Design review: a minibinder against a bacterial nucleotidyltransferase domain-containing protein

The site on this bacterial nucleotidyltransferase domain-containing protein posed a problem of mixed chemistry. Its largely helical surface set small alanines and bulky aromatic rings among polar and charged side chains, and a binder had to accommodate both the uneven shape and the changes in polarity.

Target sequence: MKEEITPVQTAREGIRSVLERHPEIRIALLFGSLASREARTDSDLDLAVAADQPLSAGLKGALIAELAQATGRPVDLVDLRTAAGLVLKEALTTGMRLRVTDHALLAGLVTRMWFDEADFEPYRRRILEARRKQWIGG

The starting design was a helical minibinder of 84 residues: EHEQVRRLQFQMAEILQTFARKKAAAAPRGGIDPAVQRAFNQGLDQGVDASEEVVQTRDRRRRQQLIDRLNAVFARLRELLELM

In silico complex, binder last:
């Protein structure tokens, strides 16, 4: 049975080749239109990554250039360690997990996403204050 | 129910803080036992997946099932931390 080559499968092969040269990237999530059923041959590459440290400008630039070369697509690269709001939420909740070699890092990013969620801010503040003041000793 | 879910999310943060200390303490002896680390990683993945589903789920019965699963995952993660 021959499977149809999809835009996401072609992009994954290019992304994998770049990631192999960058073992310091512990998490890579493909999100946006390429990670959806609406993927097209001309879709931009939306990739979210987390390394051992926040990406330096040099590393971010190198990754963008390498990904653009490997996939033939315009690249939007998100650093999960510094991302916030809707872009962090989209990447973590809808992203295709292309690499996870640090599972605690992923769990921590998801936890930060929930604490940053604006619709829970008054609720979050109350809980954090209760834990810090009442439950730390118990 | 929202308060209960937020408490479960804070428990994940506490487990990750404990793991960071255990990982640092284990580094001189070559790190954490690989079998314990694999089981811990499985538990973390289960917790992440269940946590994401809790927020997206509107059905009270399904949400409670997910919360119960999270509590079991957290209990298991704490047992694994004692082995580190």
């Amino acid at each position: 049975m021959k499977e149809e080559i999809t835009p996401v499968q072609t992009a994954r092969e290019g992304i994998r080749s770049v990631l192999e040269r960058h073992p310091e990237i512990r998490i890579a999530l493909l999100f946006g239109s390429l990670a959806s059923r609406e993927a097209r041959t001309d879709s931009d590459l939306d990739l979210a990554v987390a390394a051992d440290q926040p990406l330096s400008a040099g590393l971010k630039g190198a990754l963008i250039a390498e990904l653009a070369q490997a996939t033939g697509r315009p690249v939007d690269l998100v650093d999960l360690r510094t991302a916030a709001g809707l872009v962090l939420k989209e990447a973590l909740t809808t992203g295709m997990r292309l690499r996870v070699t640090d599972h605690a890092l992923l769990a921590g990013l998801v936890t930060r996403m929930w604490f940053d969620e604006a619709d829970f801010e008054p609720y979050r503040r109350r809980i954090l204050e209760a834990r810090r003041k009442q439950w730390i000793g118990g | 129910e929202h308060e209960q879910v937020r408490r479960l999310q804070f428990q994940m943060a506490e487990i990750l803080q404990t793991f960071a200390r255990k990982k640092a303490a284990a580094a001189p002896r070559g790190g954490i036992d690989p079998a314990v680390q694999r089981a811990f990683n499985q538990g973390l993945d289960q917790g992440v997946d269940a946590s994401e589903e809790v927020v997206q789920t509107r059905d009270r019965r399904r949400r409670q099932q997910l919360i119960d699963r999270l509590n079991a995952v957290f209990a298991r993660l704490r047992e694994l931390l004692e082995l580190m």

All structures and binding outcomes here were computed, and none was checked by experiment. Each variant was compared with the baseline, the best design up to that point, and substituted positions always belong to the binder.

1. N to G at position 41 removed a side chain on the binder's second helix that lay against target H103. The sequence containing it was predicted to bind far more loosely, and it could not be placed reliably on the target. Losing the contact may have mattered, as may glycine's tendency to destabilize helices.

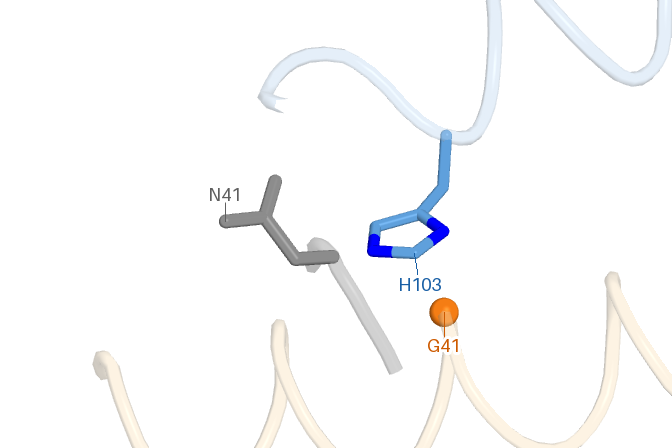
N to G at position 41 beside target H103, with the old side chain in gray, the new residue in orange and the target's residues in blue. Throughout, dashed lines are the polar contacts of just the one model drawn; the text goes by what most predictions agree on, which may be fewer bonds.

2. L to N at position 44 replaced a leucine that rested on target H103 and A104. The predicted effect on binding was strongly unfavorable. No dependable bound arrangement emerged, but a polar amide was probably a poor replacement for the leucine's nonpolar surface.

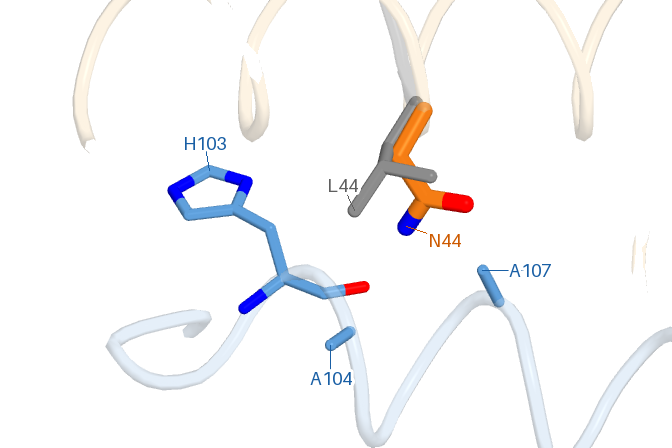
L to N at position 44, overlaid on the earlier design's pose, with target H103, A104 and A107.

3. M to T at position 12, on the first helix, changed a residue that only grazed target A107 and T111. The result was a much worse predicted binder, with an uncertain placement. Such light contacts did not explain so large a loss, although threonine's shorter reach and lower helix propensity could have contributed.

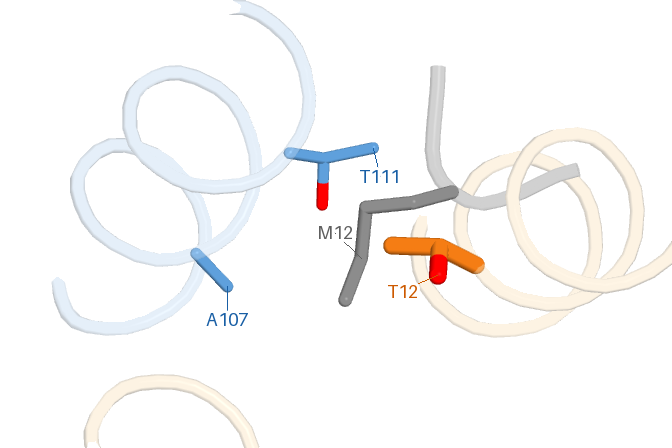
M to T at position 12, with target A107 and T111.

4. E to K at position 1 reversed the charge of a terminal loop residue that had no lasting contact with the target. This sequence was predicted to bind more loosely. Its position on the target was unresolved, and the contacts offered no explanation.

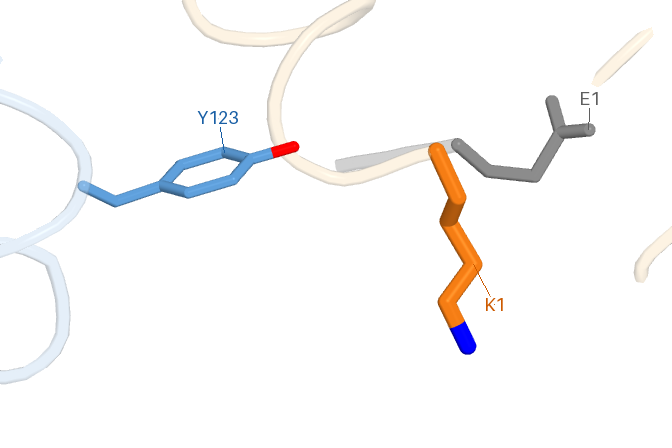
E to K at position 1, overlaid on the earlier design's pose, with target Y123.

5. F to N at position 10 exchanged a ring that leaned on target F115 for a small amide. The computed effect was unfavorable. The variant had no well-defined bound geometry, so the loss of ring-to-ring packing remained only a plausible cause.

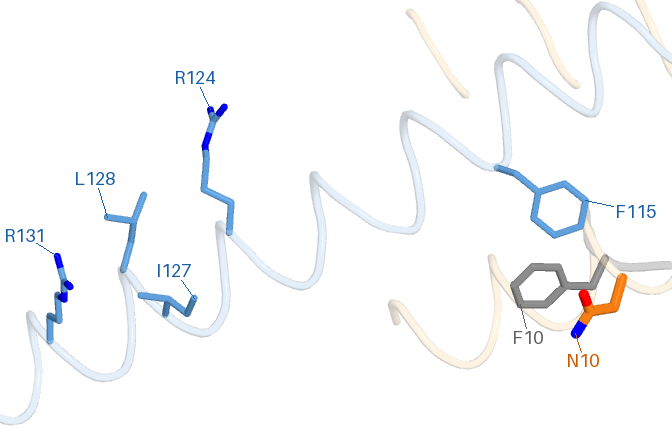
F to N at position 10, with target F115, R124, I127, L128 and R131.

6. E to I at position 52 replaced a second-helix glutamate that formed a salt bridge with target R97. It gave a far better predicted binder and became the baseline. I52 settled against target T93 and V110, while binder V5 and L8 gained contact with target W114, and binder V48 with target L106. A compact hydrophobic side chain probably suited the methyl groups of T93 and V110 better than a carboxylate did, letting both helices sit more closely. Binder D49 still paired with R97, which may have made the glutamate dispensable.

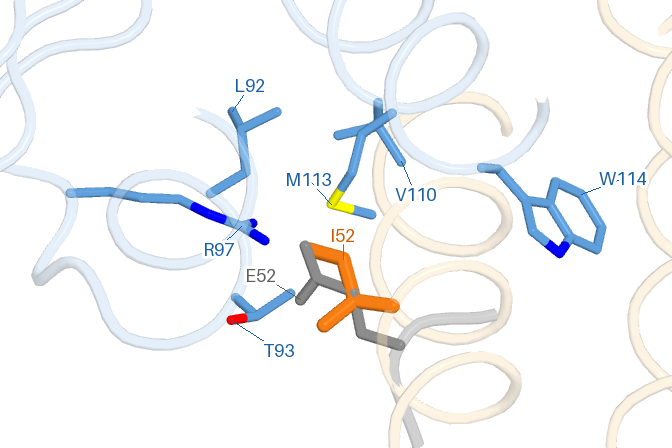
E to I at position 52, with target T93, R97, V110 and W114.

7. L to A at position 44, made with I52 in place, shortened the leucine covering target H103 and A104. The sequence was predicted to bind much more loosely. A44 only brushed target H103 and A107, and new contacts from binder M12 to target A107 and W114 did not compensate. Together with the asparagine variant, this suggested that the position needed both nonpolar character and enough length to reach the target.

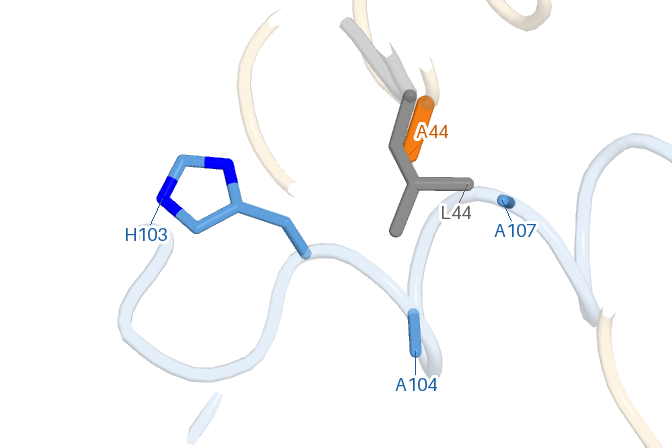
L to A at position 44, with target H103, A104 and A107.

8. M to T at position 12 was repeated on the I52 baseline, where the methionine lay against target T111. The modelled effect was unfavorable. T12 scarcely reached T111, and binder Q9 lost its hydrogen bond to the backbone of target W114. Methionine's long, flexible chain seemed to span a gap that threonine could not.

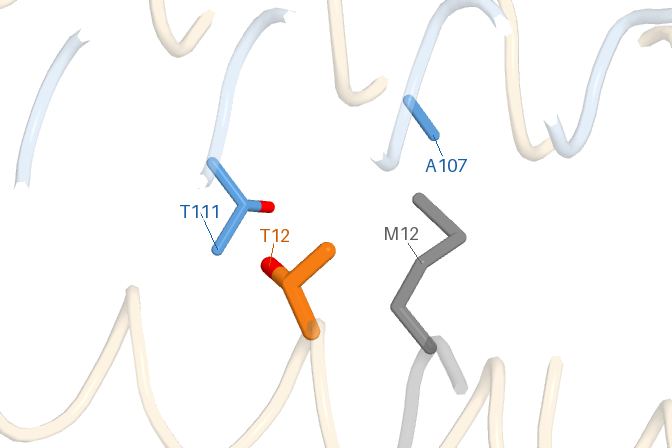
M to T at position 12, shown beside target A107 and T111.

9. L to F at position 16 enlarged a residue seated on target A104 and A107. The outcome was a much worse predicted binder. F16 met target A107 and G108 but no longer A104. Small target residues allow a helix to approach closely, and the rigid ring probably fitted that shallow surface less well than leucine.

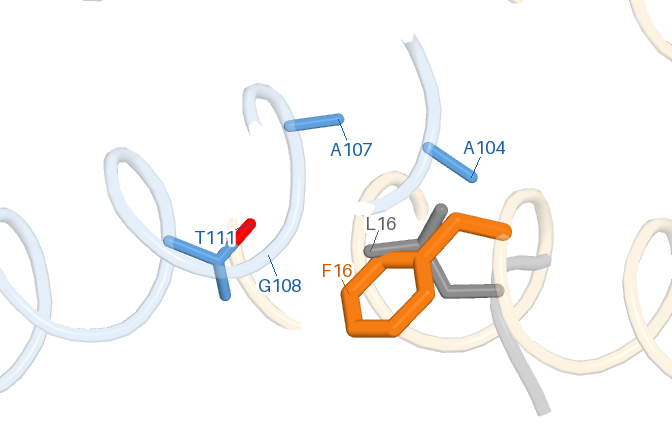
L to F at position 16, with target A104, A107, G108 and T111.

10. Q to R at position 9 altered a glutamine that touched target W114 and F115 and hydrogen-bonded to the W114 backbone. The sequence was predicted to bind about as tightly as the baseline, and it was not carried forward. R9 kept both aromatic contacts, reached target A118 and formed a salt bridge with target D119, but lacked the backbone bond. The gains may have been offset by that loss or by the cost of ordering and desolvating arginine.

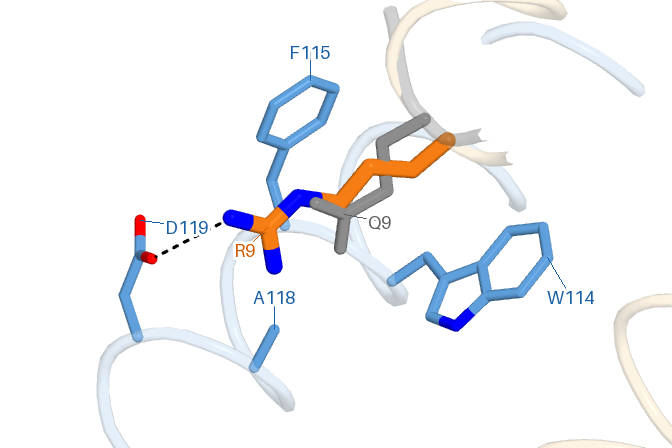
Q to R at position 9, with target W114, F115, A118 and D119.

11. I to Y at position 52 put an aromatic ring where isoleucine met target T93 and V110. The predicted effect was strongly unfavorable. Y52 retained those partners, added target W114 and hydrogen-bonded to the backbone of target L92. On the binder's first helix, however, L8 lost target W114, Q9 lost its backbone bond and M12 lost target T111. The ring apparently made its local gains by displacing the rest of the interface.

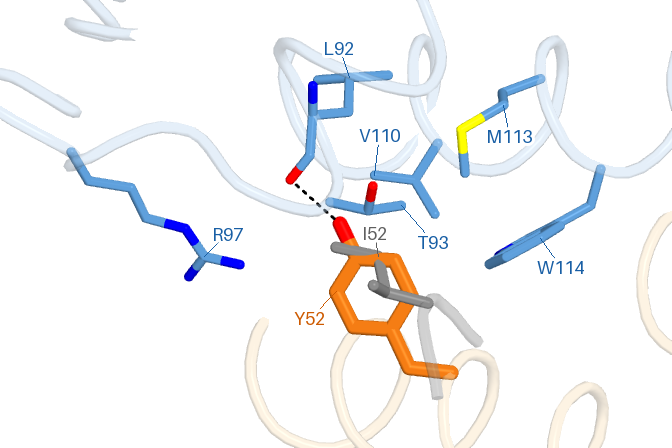
I to Y at position 52, with target L92, T93, V110 and W114.

12. H to R at position 2 replaced a histidine that sat against target P122. This made a worse predicted binder. R2 found no stable partner on the target, suggesting that the histidine ring had supplied useful packing against the proline.

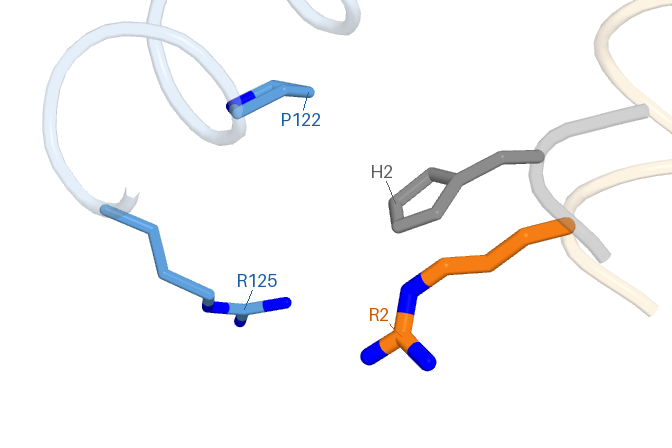
H to R at position 2, with target P122 and R125.

13. L to Q at position 16 introduced a polar group where leucine covered target A104 and A107. The sequence was expected to bind far more loosely. Q16 stayed against A107 and hydrogen-bonded to the A104 backbone, but that bond probably did not repay the cost of taking an amide out of water. With the phenylalanine result, this pointed to a need for both leucine's shape and its hydrophobicity.

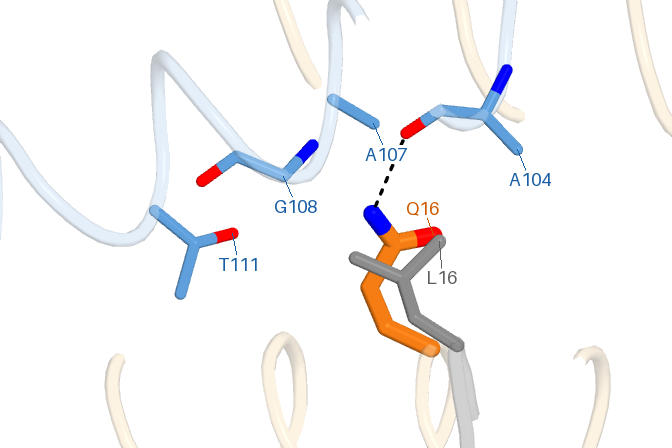
L to Q at position 16, with target A104, A107, G108 and T111.

14. N to H at position 41 placed an imidazole where asparagine adjoined target H103. The computed effect was strongly unfavorable. H41 still touched H103, so the contacts did not account for the drop. Since glycine also fared badly, asparagine's particular size and polarity may have mattered.

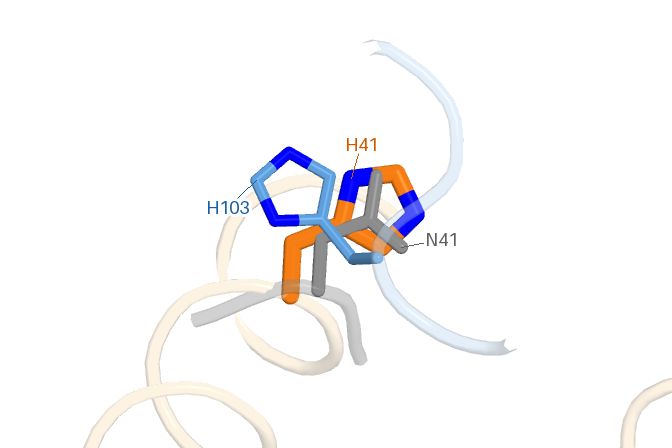
N to H at position 41, with target H103.

15. I to W at position 52 replaced the isoleucine on target T93 and V110 with a broad indole. The result was a far worse predicted binder. W52 kept only T93, and binder V48 lost its contact with target L106. As with tyrosine, the side chain seemed too bulky to let the surrounding interface close.

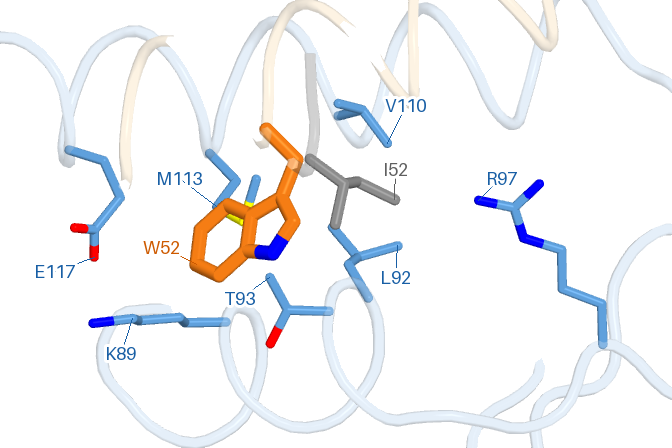
I to W at position 52, with target K89, L92, T93, V110 and M113.

16. Q to I at position 9 put a nonpolar residue in place of the glutamine that contacted target W114 and F115 and bonded to the W114 backbone. Predicted binding was essentially unchanged, and the baseline kept Q9. I9 touched both rings without the hydrogen bond. Like the arginine variant, it suggested that packing mattered more here than that particular bond.

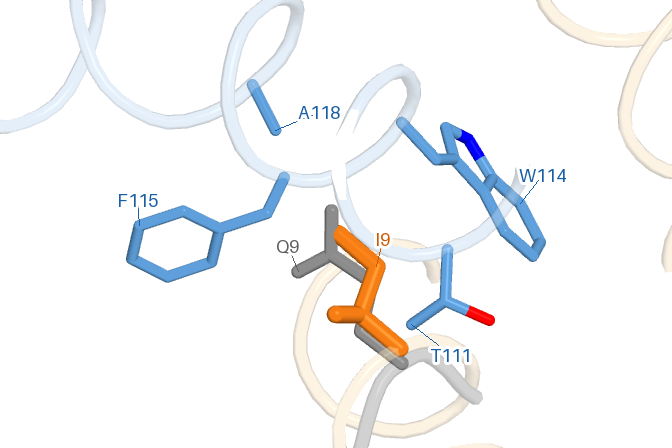
Q to I at position 9, with target T111, W114, F115 and A118.

17. D to Y at position 49 removed the carboxylate paired with target R97. The modelled effect was strongly unfavorable. Y49 lay against the arginine but could not form a salt bridge. With position 52 already nonpolar, the substitution took away R97's remaining acidic partner on the binder, which likely explained the cost.

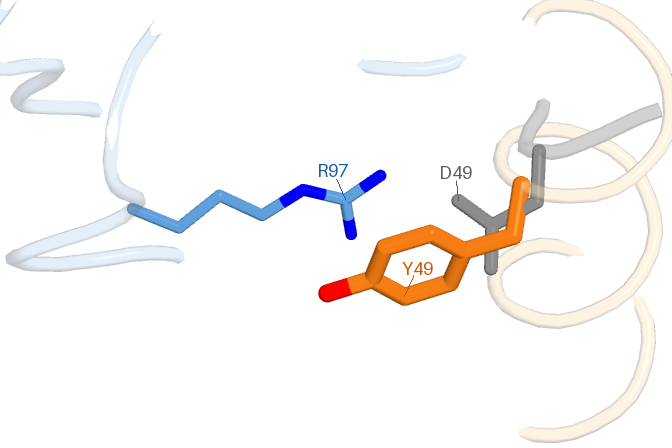
D to Y at position 49, with target R97.

18. S to V at position 51 changed a small polar residue in contact with target W114. It yielded a better predicted binder and joined I52 in the baseline. V51 touched both target V110 and W114, while binder M12 shifted from target T111 to A107 and W114. Valine's methyl groups probably filled this nonpolar patch more fully than serine's hydroxyl had.

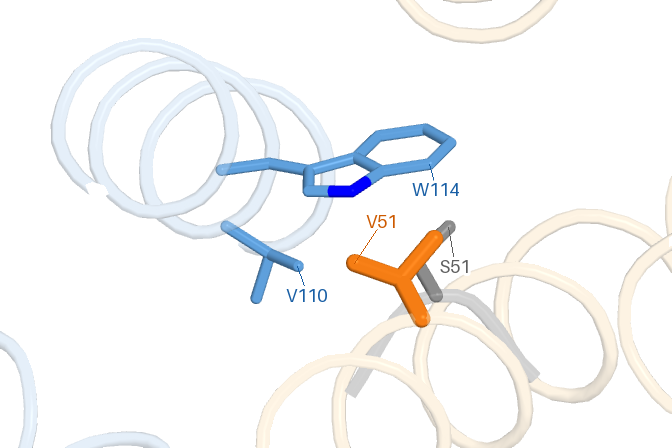
S to V at position 51, with target V110 and W114.

19. Q to F at position 9, made with V51 and I52 in place, replaced the glutamine that met target W114 and F115 and bonded to the W114 backbone. The sequence was predicted to bind more loosely. F9 contacted target T111 and F115 but left W114, and binder M12 moved from target A107 and W114 back to T111. Arginine and isoleucine had given up the hydrogen bond without evident cost, so reduced packing around W114 was the likelier cause.

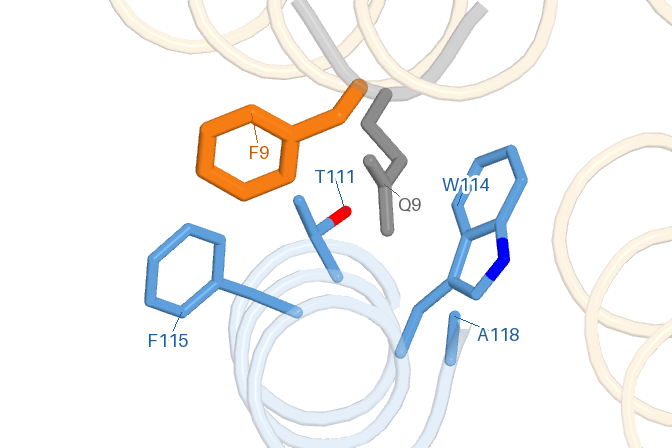
Q to F at position 9, with target T111, W114, F115 and A118.

The best design carried E to I at position 52 and S to V at position 51. It had a confidently modelled interface and was predicted to bind far better than the starting design.

Final sequence: EHEQVRRLQFQMAEILQTFARKKAAAAPRGGIDPAVQRAFNQGLDQGVDAVIEVVQTRDRRRRQQLIDRLNAVFARLRELLELM

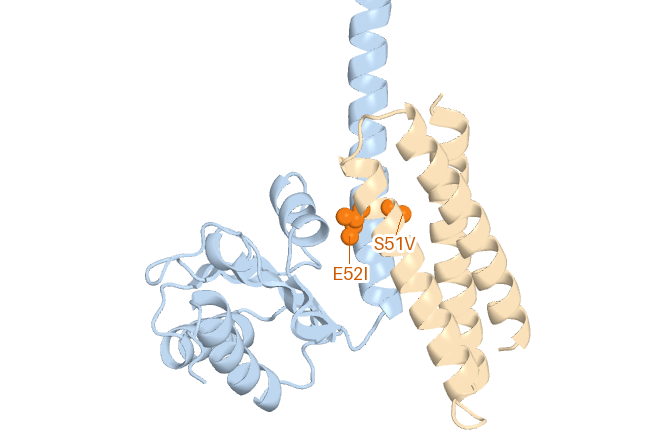
The final complex, with the target in pale blue, the binder in pale orange and the side chains that differ from the start as orange spheres.

The predictions favored a close, largely hydrophobic fit along the target helix running from H103 to F115. Target W114 was surrounded by binder V5, L8, Q9, M12, V51, V54 and L70, while binder V48 covered target L106, A107 and V110. Among the positions varied, compact branched side chains did best at 51, against target V110 and W114, and at 52, against target T93. Leucine was preferred at 16 and 44 over the target's alanines, methionine at 12, and an aromatic ring at 10 beside target F115.

At the polar margins, the predictions favored keeping an acid at binder position 49 for target R97, asparagine at 41 beside target H103, and histidine at 2 against target P122. Position 9 accepted polar, charged or aliphatic side chains that stayed in contact with both target W114 and F115. They weighed against aromatic bulk at 9, 16, 49 and 52, and against shorter or polar replacements at 10, 12, 16 and 44. A new hydrogen bond or an extra local contact did not improve predicted binding where the surrounding packing suffered.